Client: The target is UPF0250 protein NMB1218: MTEQKNKTSLIEFPCTFPLKVMGAVHPEFEQAVLDTVRLHAPDTQAHHITTRPSSKGNYTGATVQVKVENQEQLDNIYRALTSHELVKVVL

The starting antibody Fv is: VH: DVQLVESGGGLVQPGGSRKLSCAASGFTVSDYDMHWVRQAPEKGLEWVAYIKNGGDSTYYADTVKGRFTISRDNPKNTLFLQMTSLRSEDTAMYYCARFPDIDDFDPEDEVVWGAGTTVTVSS VL: DIQLTQSPASLAVSLGQRVTISCRASESLPPTGSGGRQWYQQKPGQPPKLLIYAVLLLASGVPARFSGSGSGTDFSLNIHPVEEDDIAMYFCQQILDGTATFGGGTKLEIK

Co-folded model of the target and the binder:
């Protein structure tokens, strides 16, 4: 009984989760990400976000270190980010 | 333009050794996770090995662990695969490749494959 | 290690039809696993060519008749309409913890 049958439950909550977001080159992108994450994780602050340009400069990447208590909270954050007009992909 | 060019393939006897080279141009090899992937004749793609960007951490498929060594030479911008104790099932086209970095994802970083080099292990 | 089950192994369709190729990971993945999911096309004598990355993002220069979808353990490649240039092998990929697992491949032929 050597093979893992149920590895999909490997996120152990609570945790600090590194959300990865790709979106528009836009002055409000970082703030939009922060505000959106704060809808479900209000203790998230600006210093939890780092950004960088994509290699050709057509996108901005953001990593948000977010404290999450459970899967439902994390899923809600993903849905909210995915719905934002400045966000292209949530990883 | 980014490019990967493999060399060093050829015919080798079972139990023999061979070192493959992969010369990169258009980017710095040590900045990226770099991979070897092989494809046996008329078969699918099999991941072989990976070396992590920025460091010397290496990882191997179970089928080659202990026999193959991935490495790079940063001044020459070149990736290597040292193969030892070769078996007939190691016969394949060997590709070096750069894939997306899941920790630092960038949709504009190119996925790059070399043209491949063939290793034939024949008794 | 993750196993990827790709289906079908082969198919033949008429020009203009829709093709769906499926890939299933042996494990359900967290939402962040999508970034490691690609589709490749490989024609005889050539290295693979990227079609789709991160489940749904079309690679540069790839025609819009290719599209991707999926979530959880399942992701798919769709081709509509199928053209003669699409005769090839197709492979899915999952990158996780550095390992770059591939599906078994799908051979697409035109009737």
């Amino acid at each position: 009984m050597t093979e893992q049958k149920n590895k999909t439950s490997l996120i152990e909550f609570p945790c600090t989760f590194p959300l990865k977001v790709m979106g528009a080159v836009h002055p409000e992108f970082e703030q939009a990400v922060l505000d959106t994450v704060r809808l479900h994780a209000p203790d998230t602050q600006a210093h939890h976000i780092t950004t960088r340009p994509s290699s050709k400069g057509n996108y901005t990447g953001a990593t948000v270190q977010v404290k999450v208590e459970n899967q439902e909270q994390l899923d809600n954050i993903y849905r909210a980010l995915t719905s934002h007009e400045l966000v292209k992909v949530v990883l | 333009d980014v490019q990967l060019v493999e060399s060093g393939g050829g015919l080798v006897q079972p139990g023999g050794s061979r070192k493959l080279s992969c010369a990169a141009s258009g980017f710095t090899v040590s900045d990226y996770d770099m991979h070897w992937v092989r494809q046996a004749p008329e078969k699918g793609l099999e991941w072989v090995a990976y070396i992590k960007n920025g460091g010397d951490s290496t990882y191997y498929a179970d089928t080659v662990k202990g026999r193959f060594t991935i490495s790079r030479d940063n001044p020459k911008n070149t990736l290597f695969l040292q193969m030892t104790s070769l078996r007939s099932e190691d016969t394949a086209m060997y590709y070096c490749a750069r894939f997306p970095d899941i920790d630092d994802f960038d949709p504009e970083d190119e996925v790059v494959w070399g043209a491949g080099t063939t290793v034939t292990v024949s008794s | 290690d993750i196993q990827l089950t790709q289906s079908p192994a082969s198919l033949a369709v008429s020009l203009g039809q829709r093709v769906t190729i499926s890939c299933r990971a042996s494990e359900s993945l967290p939402p962040t696993g999508s970034g490691g999911r690609q589709w490749y096309q490989q024609k005889p004598g050539q290295p693979p060519k990227l079609l789709i990355y991160a489940v749904l993002l079309l690679a540069s220069g790839v025609p819009a008749r290719f599209s991707g979808s999926g979530s959880g353990t399942d992701f798919s490649l769709n081709i509509h309409p199928v053209e003669e240039d699409d005769i090839a092998m197709y492979f899915c990929q999952q990158i996780l913890d550095g390992t770059a697992t591939f599906g078994g491949g799908t051979k697409l032929e035109i009737k």

Consultant: None of these binders has been made or tested, so every structure and binding effect is a prediction.

Client: Numbering each chain sequentially, the first step mutates heavy-chain aspartate 103 to threonine. What happens?

Consultant: Asp103, in CDR-H3, hydrogen-bonds to target Lys20 through its backbone. Predicted affinity holds steady. Threonine keeps that bond, probably because it needs no particular side chain. The starting design remains the baseline.

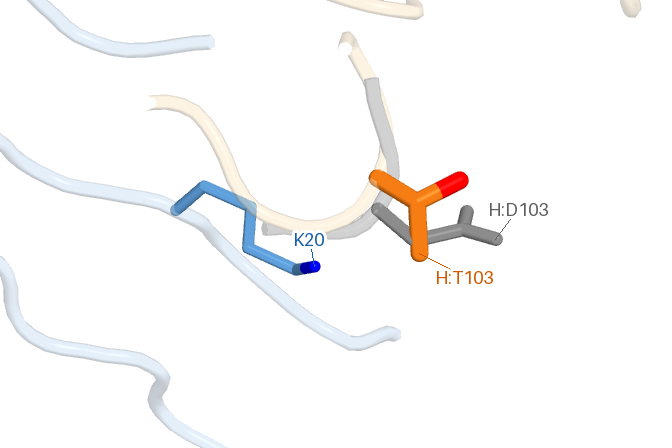
Heavy-chain aspartate 103 to threonine beside target Lys20, with the old side chain gray, the new one orange and target residues blue. Only one of the repeated predictions is pictured each time, with dashes for its possible hydrogen bonds; the description keeps to bonds found in a majority of the models.

Client: What about heavy-chain glutamate 108 to tryptophan?

Consultant: Glu108 hydrogen-bonds to the side chains of target Ser54 and Asn58 and the backbone from Lys56 to Asn58, and rests against Tyr59. The mutant is inferior by the score. No reliable pose emerges, plausibly because a bulky ring cannot accept those bonds as a carboxylate does.

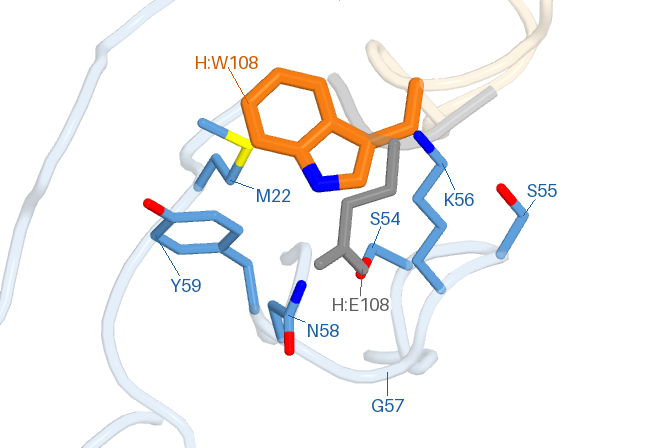
Heavy-chain glutamate 108 to tryptophan, with target Met22 and Ser54 through Tyr59.

Client: And heavy-chain aspartate 106 to glutamine with light-chain threonine 32 to tryptophan?

Consultant: Asp106 lies against target Ser54 and Ser55, hydrogen-bonding to the latter's side chain and backbone; Thr32, in CDR-L1, touches target Tyr78. The score is about level. Glutamine keeps the bond to Ser55's backbone, and tryptophan still meets Tyr78. The binder shifts and heavy-chain Asp104 loses its salt bridge to target Arg52, so gains and losses may cancel.

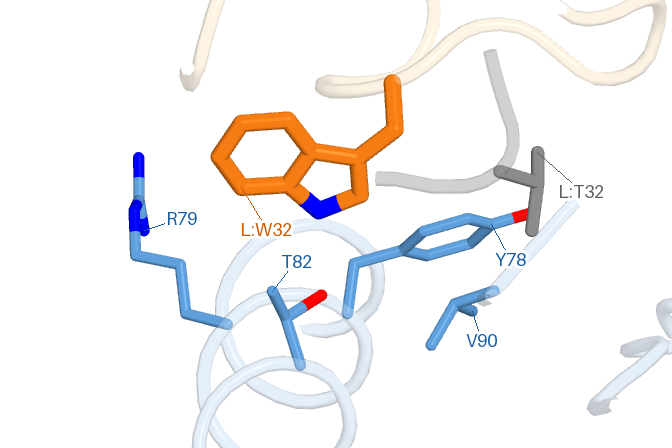
Light-chain threonine 32 to tryptophan near target Tyr78, Arg79 and Thr82, with the old binder overlaid on the new pose.

Client: Next comes heavy-chain aspartate 106 to tyrosine with light-chain glycine 35 to isoleucine.

Consultant: Asp106 holds target Ser55, while Gly35 only grazes target Leu91. Predicted affinity falls. The complex becomes too uncertain to read contacts from; either larger side chain could crowd its site.

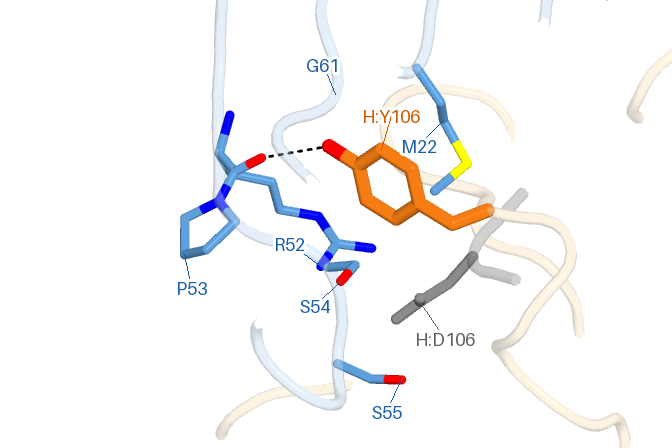
Heavy-chain aspartate 106 to tyrosine, with target Met22 and Arg52 through Ser55.

Client: How does light-chain serine 28 to glycine fare?

Consultant: Ser28 rests on target Thr8. The mutant is on a par with the baseline by the score. Glycine trades that contact for a backbone hydrogen bond to target Ser9, apparently an even exchange.

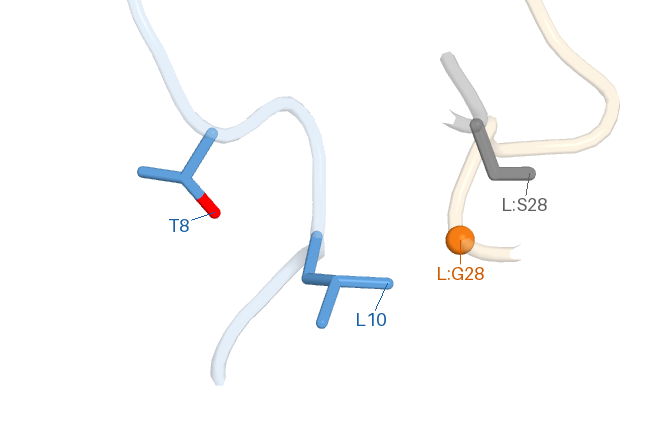
Light-chain serine 28 to glycine near target Thr8 and Leu10.

Client: Heavy-chain aspartate 106 to leucine with light-chain leucine 57 to isoleucine?

Consultant: Asp106 bonds to target Ser55, and Leu57, in CDR-L2, leans on target Val89. By the score, this pair is inferior. Its placement is unresolved. Leucine's side chain cannot hydrogen-bond to a serine, which may matter, though isoleucine could share the blame.

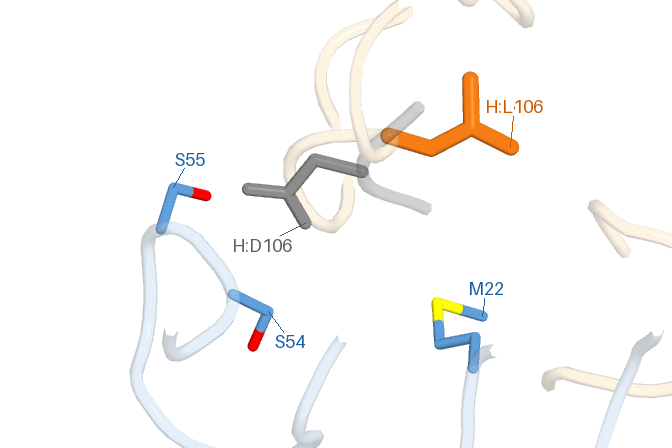
Heavy-chain aspartate 106 to leucine beside target Met22, Ser54 and Ser55.

Client: What of heavy-chain aspartate 104 to tyrosine with light-chain leucine 57 to tyrosine?

Consultant: Asp104 forms the salt bridge with target Arg52; Leu57 contacts target Val89. Predicted affinity is essentially unchanged. In a shifted pose, heavy-chain Tyr104 hardly reaches Arg52, while light-chain Tyr57 keeps Val89 and hydrogen-bonds to target Val90's backbone, perhaps offsetting the loss.

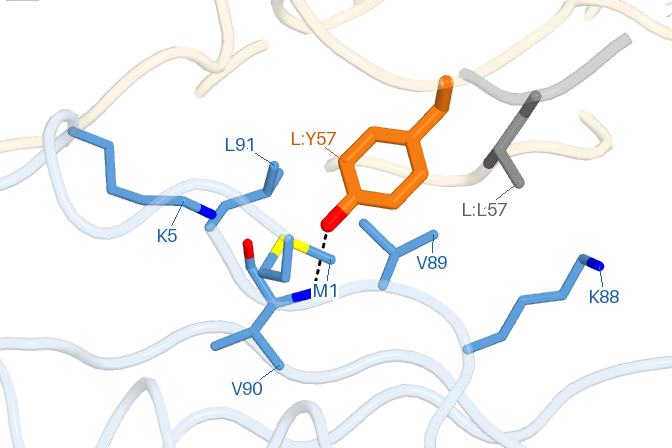
Light-chain leucine 57 to tyrosine, with target Lys88 through Leu91.

Client: And heavy-chain aspartate 106 to asparagine, alone?

Consultant: This replaces the carboxylate at target Ser55 with an amide of similar size. Predicted affinity falls, and no dependable pose is found. Lost charge is a tempting explanation, but neutral glutamine was tolerated in its pair, so the contacts leave this unexplained.

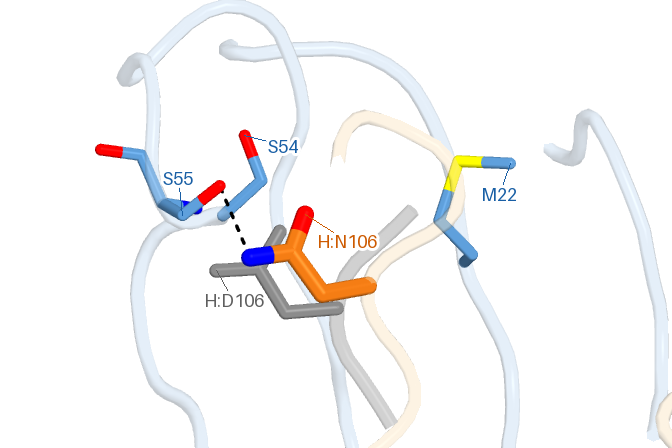
Heavy-chain aspartate 106 to asparagine beside target Met22, Ser54 and Ser55.

Client: What does heavy-chain aspartate 103 to asparagine do?

Consultant: Asp103 makes the backbone bond to target Lys20. The score scarcely moves. The bond persists, as with threonine, suggesting that charge matters little here.

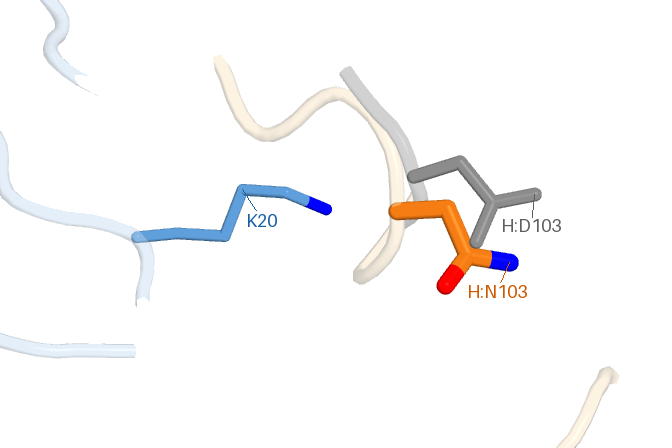
Heavy-chain aspartate 103 to asparagine beside target Lys20.

Client: Heavy-chain proline 107 to glutamate?

Consultant: Pro107 nestles against target Met22 and Tyr59. The result is inferior by the score, with no trustworthy binding arrangement. Glutamate likely loosens the loop and puts a charge against nonpolar surface.

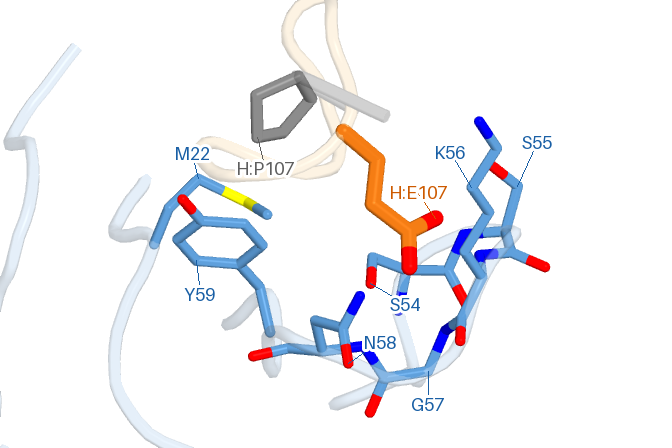
Heavy-chain proline 107 to glutamate, overlaid on the earlier pose near target Met22 and Tyr59.

Client: Now heavy-chain glutamate 108 to asparagine.

Consultant: Glu108 makes the hydrogen-bond network with the target's Ser54 to Asn58 loop. Predicted affinity drops, and the docking is uncertain. Backbone NH groups suit a negatively charged acceptor, so a neutral amide may be a poor substitute.

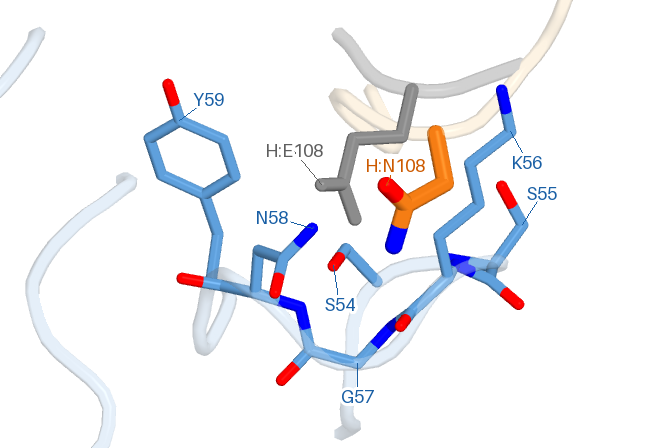
Heavy-chain glutamate 108 to asparagine, overlaid on the earlier pose with target Ser54 through Tyr59.

Client: How about light-chain serine 34 to phenylalanine?

Consultant: Ser34, in CDR-L1, has no consistent target contact. Predicted affinity rises. Phe34 settles against target Val89 and forms a backbone-to-backbone hydrogen bond with Val90. The ring probably covers nonpolar surface and holds the loop against that strand. This becomes the baseline.

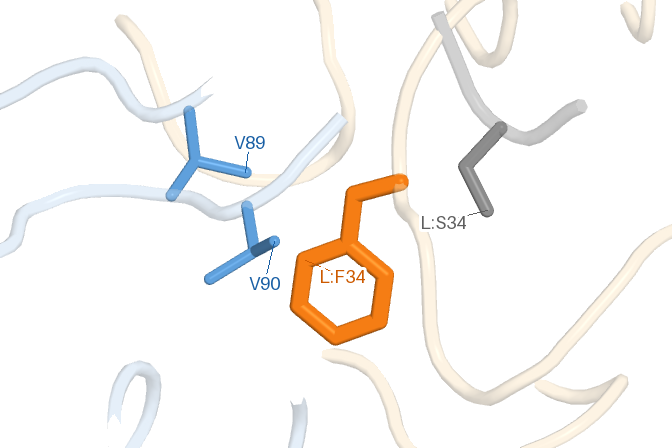
Light-chain serine 34 to phenylalanine beside target Val89 and Val90.

Client: On that baseline, light-chain threonine 32 to methionine?

Consultant: Thr32 now only brushes target Tyr78 and Val90. The mutant is far superior by the score. The pose shifts, and Met32 lies along the target helix at Asp75, Tyr78 and Arg79. Light-chain Leu29 also gains target Ser9 and Ile11, and light-chain Pro30 gains target Phe17. A long, flexible side chain seems to seat the whole loop better; the earlier tryptophan was stiffer and came in a different background. Met32 joins the baseline.

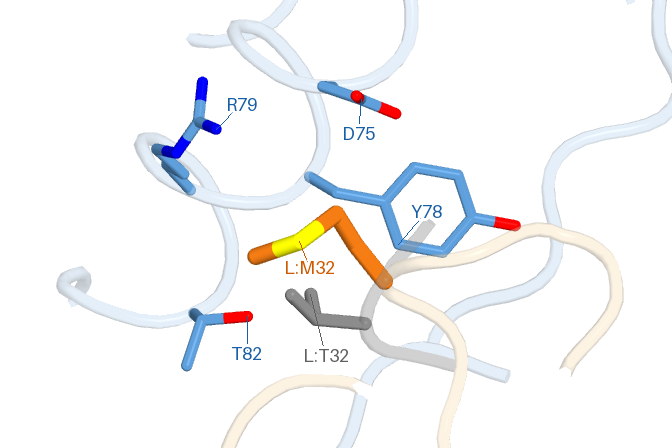
Light-chain threonine 32 to methionine, with target Asp75, Tyr78, Arg79 and Thr82.

Client: Then heavy-chain glutamate 108 to aspartate with light-chain tyrosine 53 to lysine?

Consultant: Glu108 grips the target's Ser54 to Asn58 loop, while framework Tyr53 has no lasting contact. Predicted affinity rises. Asp108 gives up target Tyr59 but keeps the loop's hydrogen bonds, consistent with the carboxylate being what counts. Lys53 makes no regular contact either, though light-chain Pro30 gains target Leu91 and light-chain Leu57 gains target Lys88. Neither mutation can be credited alone; both enter the baseline.

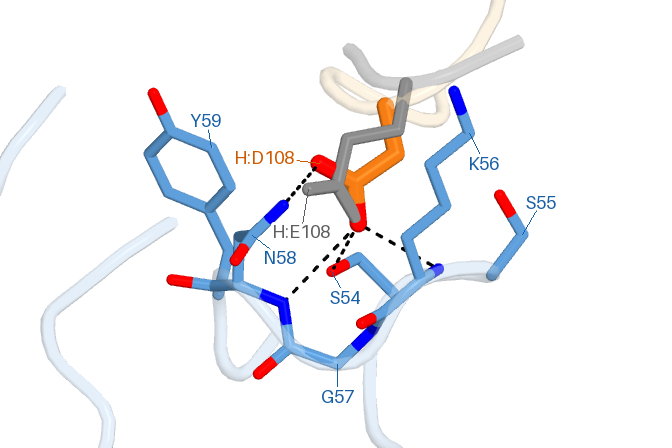
Heavy-chain glutamate 108 to aspartate, with target Ser54 through Tyr59.

Client: What about heavy-chain aspartate 108 to serine with heavy-chain aspartate 109 to leucine?

Consultant: Asp108 holds that same target loop, and Asp109 just skims target Ser55. Predicted affinity falls sharply. Ser108 only grazes target Tyr59, Leu109 finds no stable partner, and the shifted binder loses its bonds to target Lys20 and Arg52. Removing the carboxylate at 108 probably unmoors CDR-H3, though leucine may contribute.

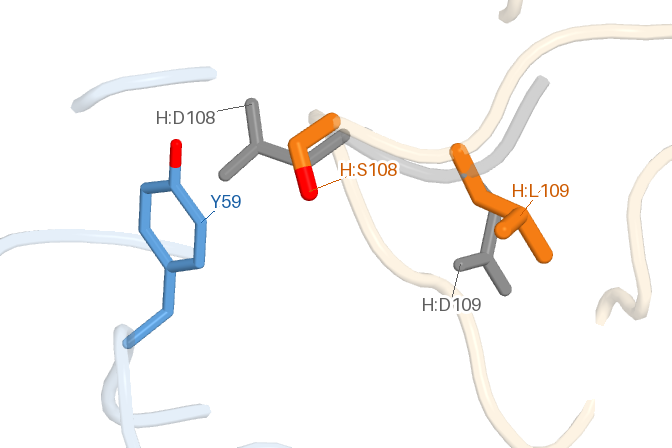
Heavy-chain aspartate 108 to serine and aspartate 109 to leucine near target Tyr59, with the old binder overlaid on the new pose.

Client: And light-chain glycine 35 to proline?

Consultant: Gly35 has only glancing contact with target Leu91. By the score, the mutant is far inferior. Proline does press against Leu91, but the pose moves: the bond to target Lys20 goes, heavy-chain Phe105 leaves target Met22, and light-chain Leu29 leaves target Ser9. The loop may need glycine's small size or backbone freedom.

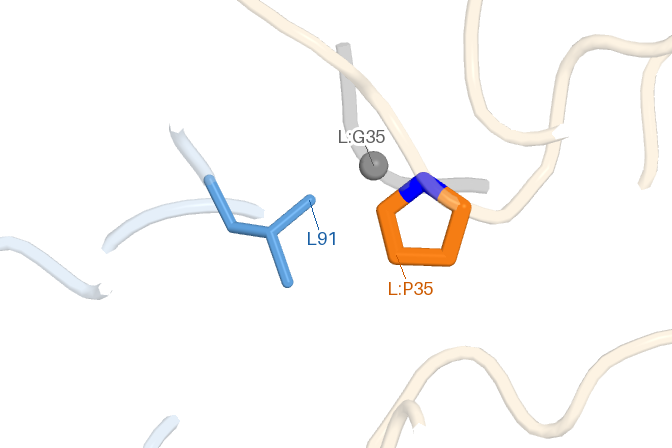
Light-chain glycine 35 to proline beside target Leu91.

Client: Which design is best overall?

Consultant: The one carrying light-chain Met32, Phe34 and Lys53 with heavy-chain Asp108. It is far superior to the start by the score, with a confidently predicted interface.

Its sequence is: VH: DVQLVESGGGLVQPGGSRKLSCAASGFTVSDYDMHWVRQAPEKGLEWVAYIKNGGDSTYYADTVKGRFTISRDNPKNTLFLQMTSLRSEDTAMYYCARFPDIDDFDPDDEVVWGAGTTVTVSS VL: DIQLTQSPASLAVSLGQRVTISCRASESLPPMGFGGRQWYQQKPGQPPKLLIKAVLLLASGVPARFSGSGSGTDFSLNIHPVEEDDIAMYFCQQILDGTATFGGGTKLEIK

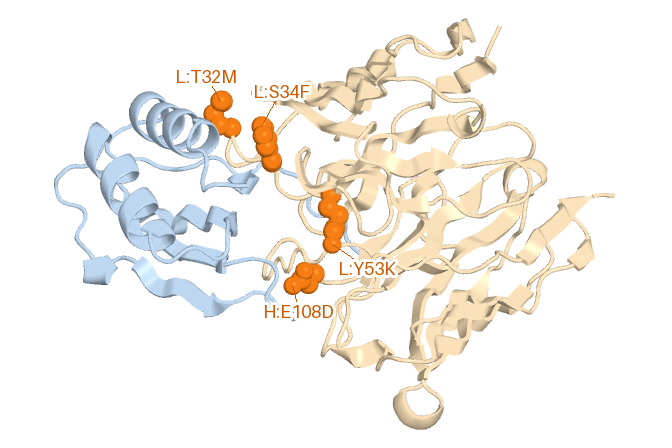
The final complex, with the target pale blue, the binder pale orange and the mutated side chains as orange spheres.

Client: What does this target want from a binder?

Consultant: In the heavy chain, the predictions favor a carboxylate at 108 for the target's Ser54 to Asn58 loop, aspartate at 106 for target Ser55, and proline at 107 against target Met22 and Tyr59. Phe105 covers target Met22 and Leu91 and Asp104 pairs with target Arg52, although neither was mutated alone. Position 103 works through its backbone and tolerates small polar alternatives.

In the light chain, they favor nonpolar packing: flexible methionine at 32 along the target helix, and phenylalanine at 34 on target Val89, which Leu57 also contacts.

They argue against neutral residues at heavy-chain 108, glutamate at 107, and asparagine or probably hydrophobic residues at 106. Light-chain 35 is best left as glycine, since proline's added contact comes at the expense of others across the modelled interface.